# Designing a minibinder against aspartate/glutamate leucyltransferase

A phenylalanine sits on a loop near the N-terminus of this alphaproteobacterial aspartate/glutamate leucyltransferase, next to an arginine and just ahead of a short strand. Our 64-residue minibinder starts out lying across all three.

Target: MTDQSRTRFPQFYITAPQPCPYLLGRYEKKVFTHLLGDEPVSLNNALTQAGFRRSQNIAYRPACDDCQACVSVRVVVKDFQPGRTFRRILARNADLRSTPQPARATDEQYTLLRRYLDARHAEGGMADMSRLDYVAMVEDTTIATRLFEYRRPDGTLTAAALTDMLDDGLSMVYSFYEPGEPGRSLGTWMVLEHIERARALSLPYVYLGYWVDGSRKMAYKTRFRPLEALTMEGWRAHPAS

Starting binder: MEYTEVRFRDKDGEIQILPIYGDNVDVKVKAKDNIIYIWIDGNPFPLPTDEPLELLSSVKKELQ

Predicted complex (target, then binder):
Amino acid sequence: MTDQSRTRFPQFYITAPQPCPYLLGRYEKKVFTHLLGDEPVSLNNALTQAGFRRSQNIAYRPACDDCQACVSVRVVVKDFQPGRTFRRILARNADLRSTPQPARATDEQYTLLRRYLDARHAEGGMADMSRLDYVAMVEDTTIATRLFEYRRPDGTLTAAALTDMLDDGLSMVYSFYEPGEPGRSLGTWMVLEHIERARALSLPYVYLGYWVDGSRKMAYKTRFRPLEALTMEGWRAHPAS
Amino acid sequence: MEYTEVRFRDKDGEIQILPIYGDNVDVKVKAKDNIIYIWIDGNPFPLPTDEPLELLSSVKKELQ
Repeated sequence: MTDQSRTRFPQFYITAPQPCPYLLGRYEKKVFTHLLGDEPVSLNNALTQAGFRRSQNIAYRPACDDCQACVSVRVVVKDFQPGRTFRRILARNADLRSTPQPARATDEQYTLLRRYLDARHAEGGMADMSRLDYVAMVEDTTIATRLFEYRRPDGTLTAAALTDMLDDGLSMVYSFYEPGEPGRSLGTWMVLEHIERARALSLPYVYLGYWVDGSRKMAYKTRFRPLEALTMEGWRAHPAS
Repeated sequence: MEYTEVRFRDKDGEIQILPIYGDNVDVKVKAKDNIIYIWIDGNPFPLPTDEPLELLSSVKKELQ
């Protein structure tokens, strides 16, 4: 059956200006598209390389007026070598077991998420997520995604990561962890675990979403070197790498 | 609602249409090699394609 009338492009939509969640006093606009139709997996792969981030069945990226502070970043797996600090973090979490799961939400996961979010609110965070929002984030997807659970030997769920399995890498969509053990550095550890996982899978990149110039919350991403940033000339070494 | 309709010709001569929806949005487009460069109110991003495309037109339209 011929498909000559079928468009090969998704439909893009531009949002109205909203207060920027990263830089006070600025406004954000986004371009987005739906990850629906005939080939959502292929579309998500292409859009991730174009600096889009996925949320459920939507891919989006910044389109702010007169602001280019948000920059898509990815770790170059083959050239990553952990320094002393990262080796210590890896050693401190060597007891954790990773169990890749289908993208299916559980009550155990949400209980951990509540502890994580409550700790973030105590530190001034504004993000919140109901049980139904969590189920939708994990389960409402048409692309190749997995939920990685990280457990102690006694079975205690300690951390979780929702990750897109891409042709050229792993894209870390969302993660959360037990806040009661700051000495484990679980947020950093999960990125390190993903880099080692990508290496074992012979995948060249780990996509970390946006680094935001001028945001202290996003500064940690430049610690994972070598880091590339998306520019108009393509992916280039990030200046801090 | 307004949208900008961008038309390309692919390697087989078929017309490919990229619609960008938004009111009062200025859209500029260039195509070179396997990349479409898009500026949305001056904010640029590259969109990789699996083949070179020839830019034919970029026209602002309205939905009924």

Every structure and shift in binding here is a computer model's prediction, with nothing measured. Each candidate changes the binder and is compared with the current lead, initially the starting design.

## Beside the target's cysteines

Q: What does N43G do in binder strand 5?

A: Predicted affinity decreases. The asparagine rests against target A63 and C64 and hydrogen-bonds to the backbone of C64 and C67. Glycine keeps no steady contact, and neighbouring contacts loosen, suggesting that the amide anchors this stretch.

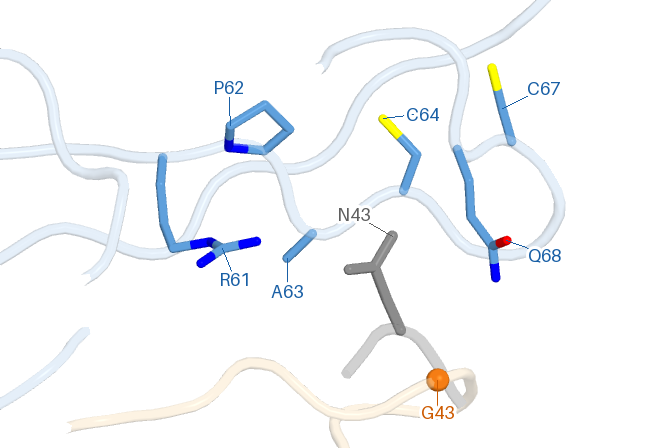
N43G near target A63, C64 and C67, with the old side chain gray, the new orange and the target blue. In every panel, a dashed line is a polar contact in that particular model; the text goes by what most predictions agree on, which may be fewer bonds.

Q: How do I20V, D41H and L53I fare together?

A: They rank lower. In strand 2, V20 touches target F12 as well as I14, while loop residue I53 stays on target F9. H41, also in a loop, gives up the aspartate's salt bridge to target K29. No single change can be blamed.

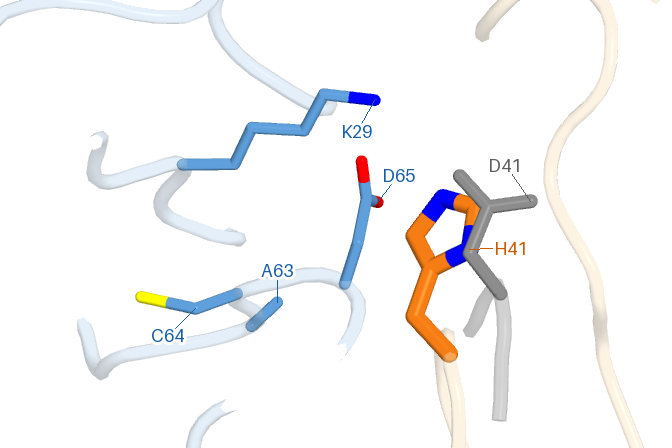
D41H beside target K29, A63, C64 and D65.

## The paired strand and its surroundings

Q: What about Y21E in strand 2?

A: It is predicted to diminish binding sharply. Tyrosine lies against target Q11 and Y13 while its backbone pairs with F12 and I14. With glutamate, the model finds no reliable binding arrangement, perhaps because the ring's broad surface supports that pairing.

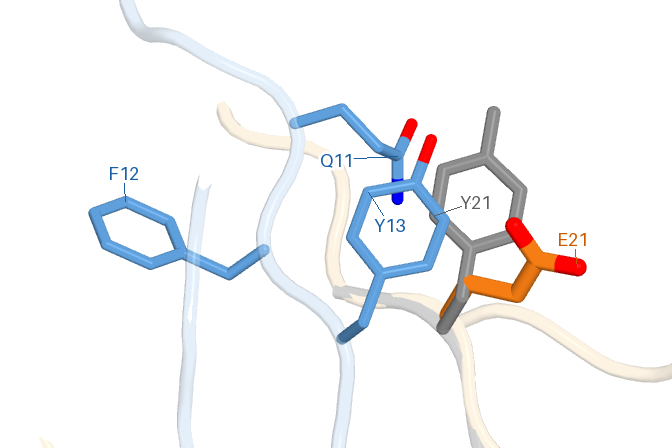
Y21E beside target Q11, F12 and Y13.

Q: What follows from D10W in strand 1?

A: This is expected to reduce affinity. Both side chains merely graze target R8, but binder F8 leaves target F9, and binder Q16 and E51 lose contacts with R8. The bulky, uncharged ring may unsettle this edge.

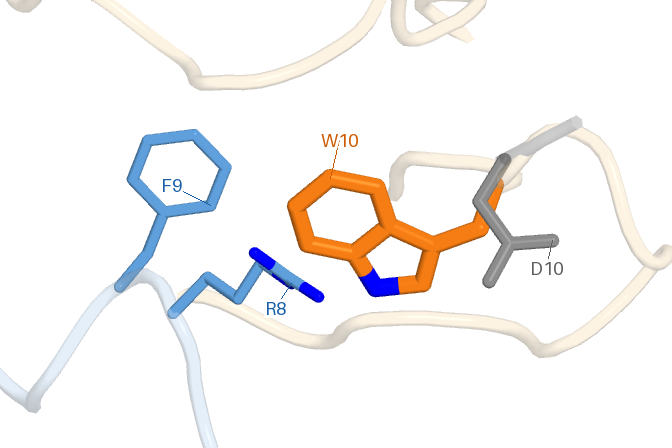
D10W near target R8 and F9.

Q: And D41Y, L47I and L53H combined?

A: Predicted affinity decreases steeply. In the current lead, D41 pairs with target K29, while binder L47 (strand 5) and L53 cover target F9. The candidate cannot be placed with confidence, so the cause stays unresolved.

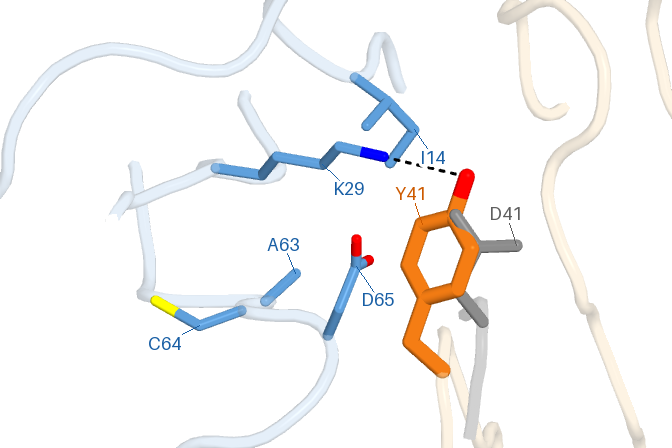
D41Y near target K29, A63 and D65.

Q: How does Q16Y play out in strand 2?

A: It ranks lower. Tyrosine still leans on target R8 and F9, but lacks glutamine's hydrogen bond to the R8 backbone. Binder E51 also loses its salt bridge to R8. A slimmer polar group may suit this spot.

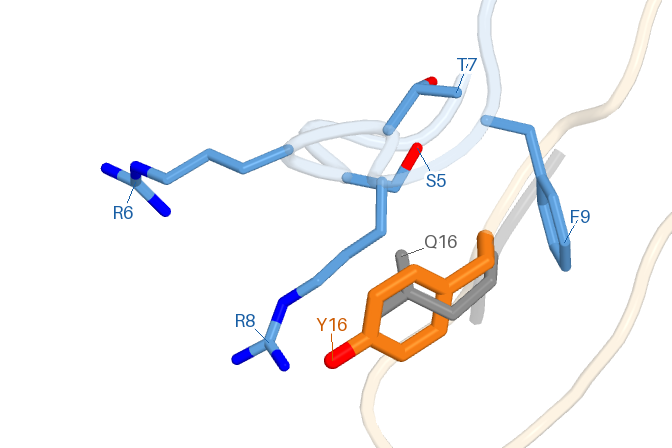
Q16Y alongside target T7, R8 and F9.

## The hydrophobic patch and the arginine edge

Q: What happens with F45I in strand 5?

A: The change is predicted to diminish binding. Phenylalanine spans target V31, F52 and R61, whereas isoleucine misses V31. The shorter, branched side chain probably fills this patch less fully.

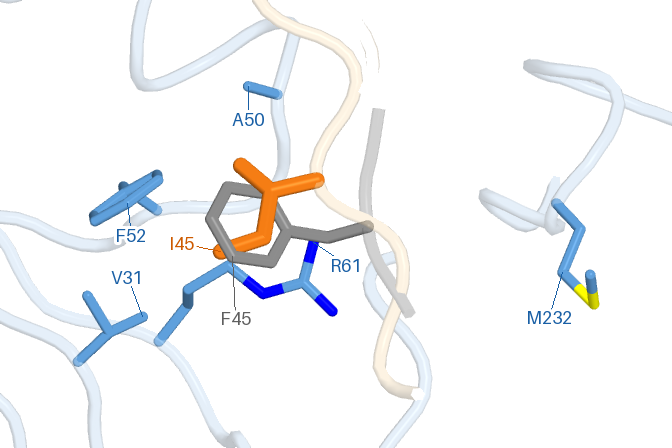
F45I against target V31, F52 and R61.

Q: Where do Q16Y, I17V and Y21F leave strand 2?

A: Predicted affinity decreases. F21 preserves tyrosine's contacts and V17 remains peripheral, but Y16 loses target R8, as do binder D50 and E51. Q16Y ranks lower alone, so it may account for the drop.

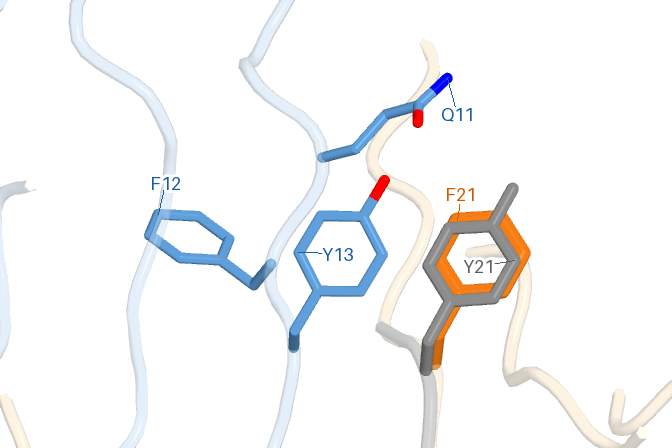
Y21F beside target Q11, F12 and Y13.

Q: What is the effect of A31I in strand 3?

A: It is expected to reduce affinity. Neither side chain steadily touches the target, yet binder Q16, P44 and P48 lose contacts. Any effect is presumably indirect, perhaps through the binder's own packing.

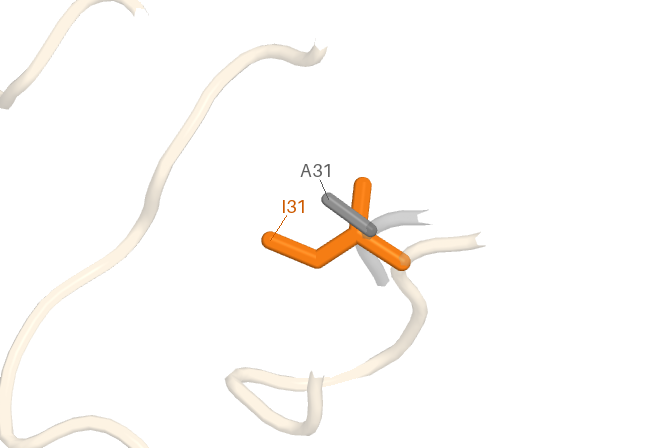
A31I, with no target residue close enough to draw.

Q: What about D50E in the loop after strand 5?

A: It ranks far lower. Aspartate forms a salt bridge with target R8, and the glutamate candidate yields no trustworthy complex. Since the charge is unchanged, the contacts do not explain so large a drop.

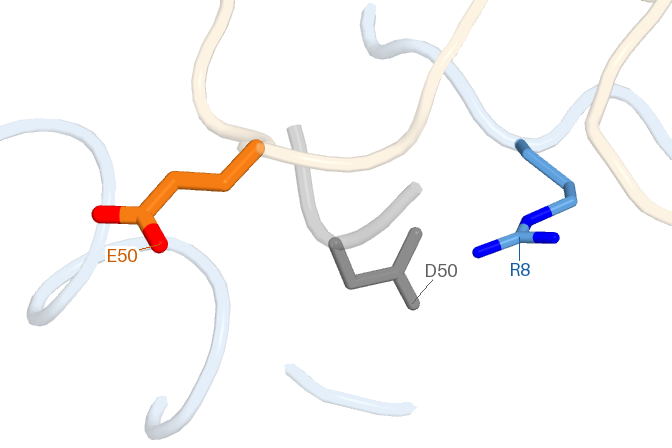
D50E near target R8, with the variant laid onto the earlier design's pose.

## Along strands 2 and 5

Q: How does P19K affect the paired strand?

A: It is predicted to boost binding and becomes the current lead. Lysine keeps the backbone hydrogen bond with target F12, although proline's contact with target Q11 disappears, along with binder D50's salt bridge. Proline fits strands poorly, so removing it may favor the pairing geometry.

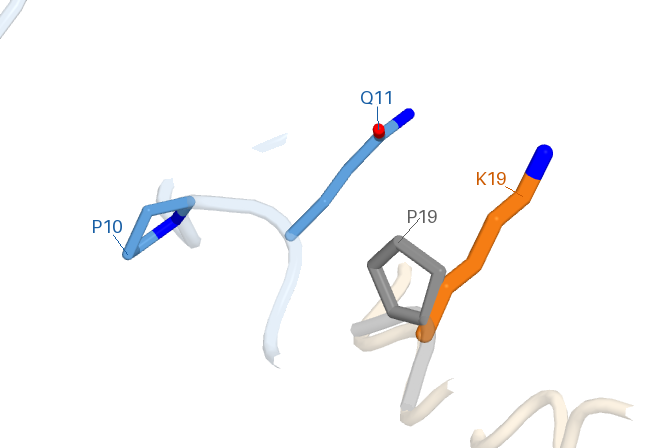
P19K beside target P10 and Q11.

Q: And P46A in strand 5?

A: Predicted affinity increases, and the current lead now carries P19K and P46A. Proline rests on target L230, while alanine only brushes target A50 and M232. Contacts do not explain the gain; a less constrained backbone might.

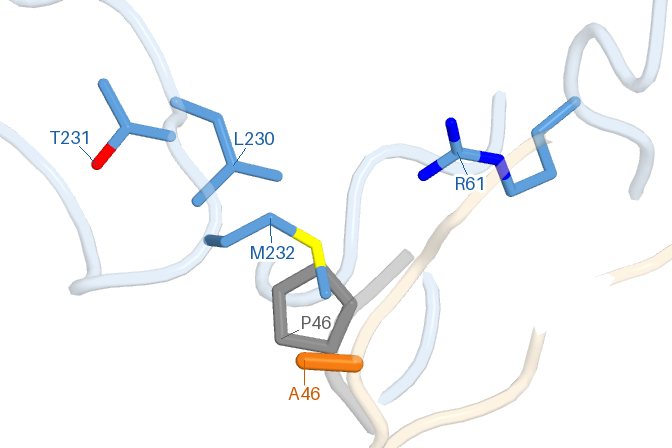
P46A near target R61, L230 and M232.

Q: What does K19R do?

A: Predicted affinity holds steady, so lysine stays. Arginine makes the same backbone hydrogen bond with target F12, suggesting that the choice between these basic side chains matters little.

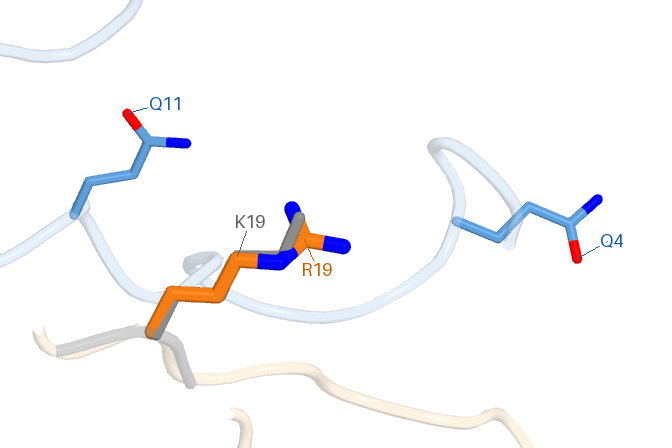
K19R near target Q4 and Q11.

Q: How does D41A fare on its own?

A: It ranks about level and is not kept. Alanine loses the salt bridge with target K29 but also removes a negative charge near target D65. Those effects may cancel.

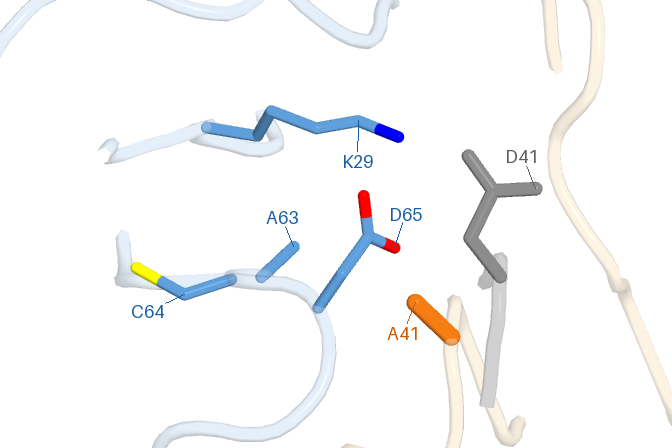
D41A beside target K29 and D65.

Q: What comes of P44D in strand 5?

A: It is expected to reduce affinity. Aspartate retains proline's backbone hydrogen bond to target R61 and its contact with M232, but binder Y37 leaves M232 and binder F45 leaves target V31. D41A shows those same losses without a penalty, so charge beside methionine may be the likelier cause.

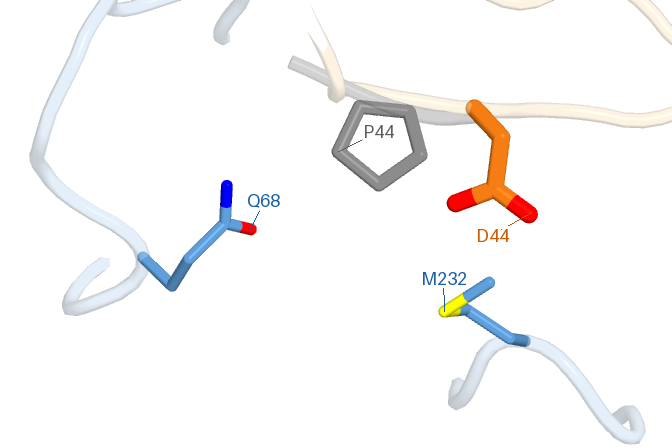
P44D near target Q68 and M232.

## Around the target's phenylalanines

Q: What do V6I, F45W and E62R do together?

A: They are expected to enhance affinity, and all join the current lead. W45 keeps target V31, F52 and R61 and also reaches F12, while binder L47 regains target F9. I6 (strand 1) and R62 (strand 6) make no steady target contact. The larger ring is a plausible contributor, though it is not tested alone.

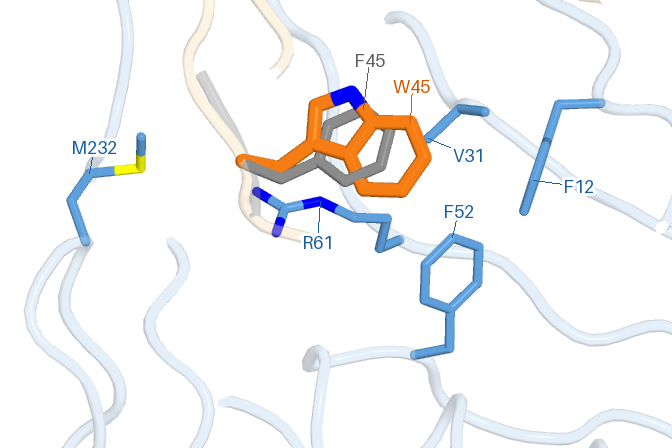
F45W among target F12, V31, F52 and R61.

Q: How about I17V, K19R and L47F?

A: Predicted affinity is essentially unchanged, so the current lead stands. V17 and R19 behave like their predecessors. Binder F47 keeps target F9 and exchanges F12 for target L47 and A50, while binder I36 leaves F9. This looks like an even trade.

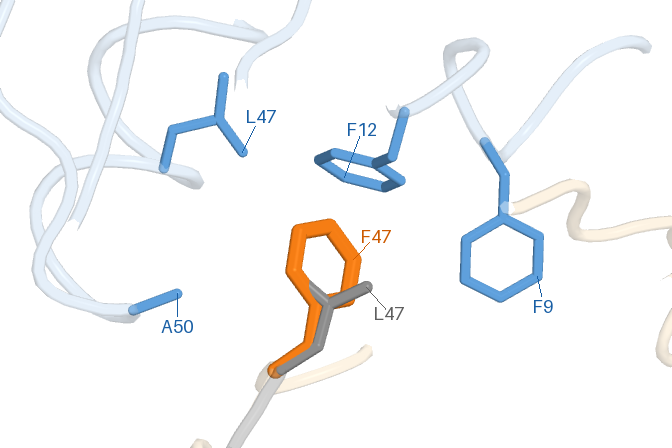
L47F among target F9, F12, L47 and A50.

Q: What happens to strand 2 with E14L, K19I and I20M?

A: The set is predicted to diminish binding greatly. L14 barely reaches the target. I19 loses the backbone bond to target F12, and M20 now pairs with F12 and I14, previously binder Y21's role. Binder L18 leaves target F9 and F12. The strand appears to slip out of register, though no change is isolated.

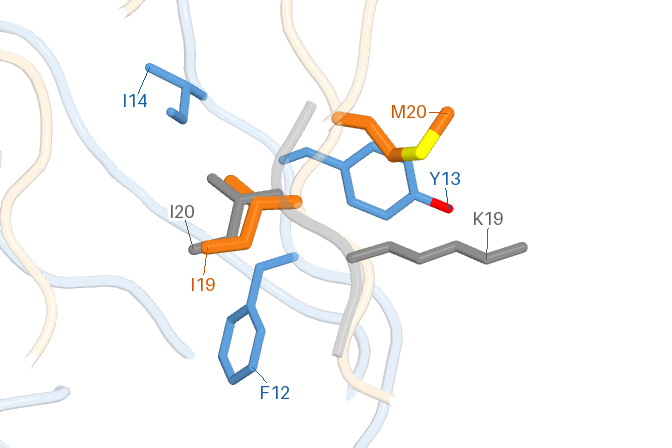
I20M and K19I beside target F12, Y13 and I14, with the old binder laid onto the new pose.

## The whole interface

The best design carries V6I, P19K, F45W, P46A and E62R. It ranks far higher than the start, with a confidently predicted interface.

Final binder: MEYTEIRFRDKDGEIQILKIYGDNVDVKVKAKDNIIYIWIDGNPWALPTDEPLELLSSVKKRLQ

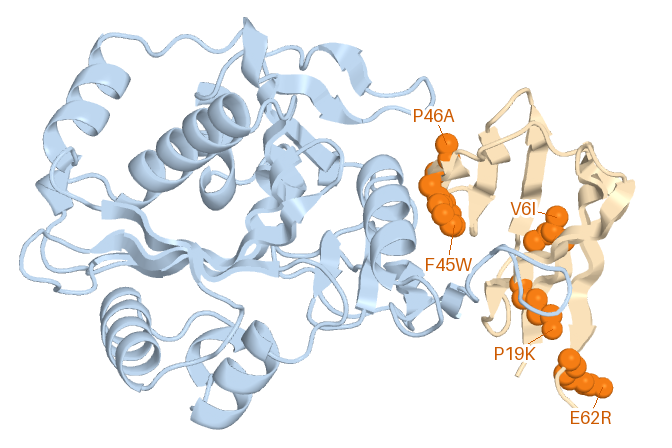
The final complex, with the target pale blue, the binder pale orange and changed side chains as orange spheres.

The predictions favor a binder strand paired with target F12 and I14 through positions 19 and 21, with lysine or arginine at 19 and an aromatic ring at 21. Hydrophobic binder residues F8, L18, I36, L47 and L53 surround target F9, while a large aromatic at 45 covers target F12, V31, F52 and R61. At the edges, they favor binder N43 beside target C64, Q16 beside target R8 and alanine over proline at 46. Binder D41's salt bridge appears dispensable.

They weigh against acidic side chains at binder positions 21 and 44, extra bulk at 10, 16 and 31, glutamate at 50, shrinking 43 or 45, and combinations that shift the paired strand's register.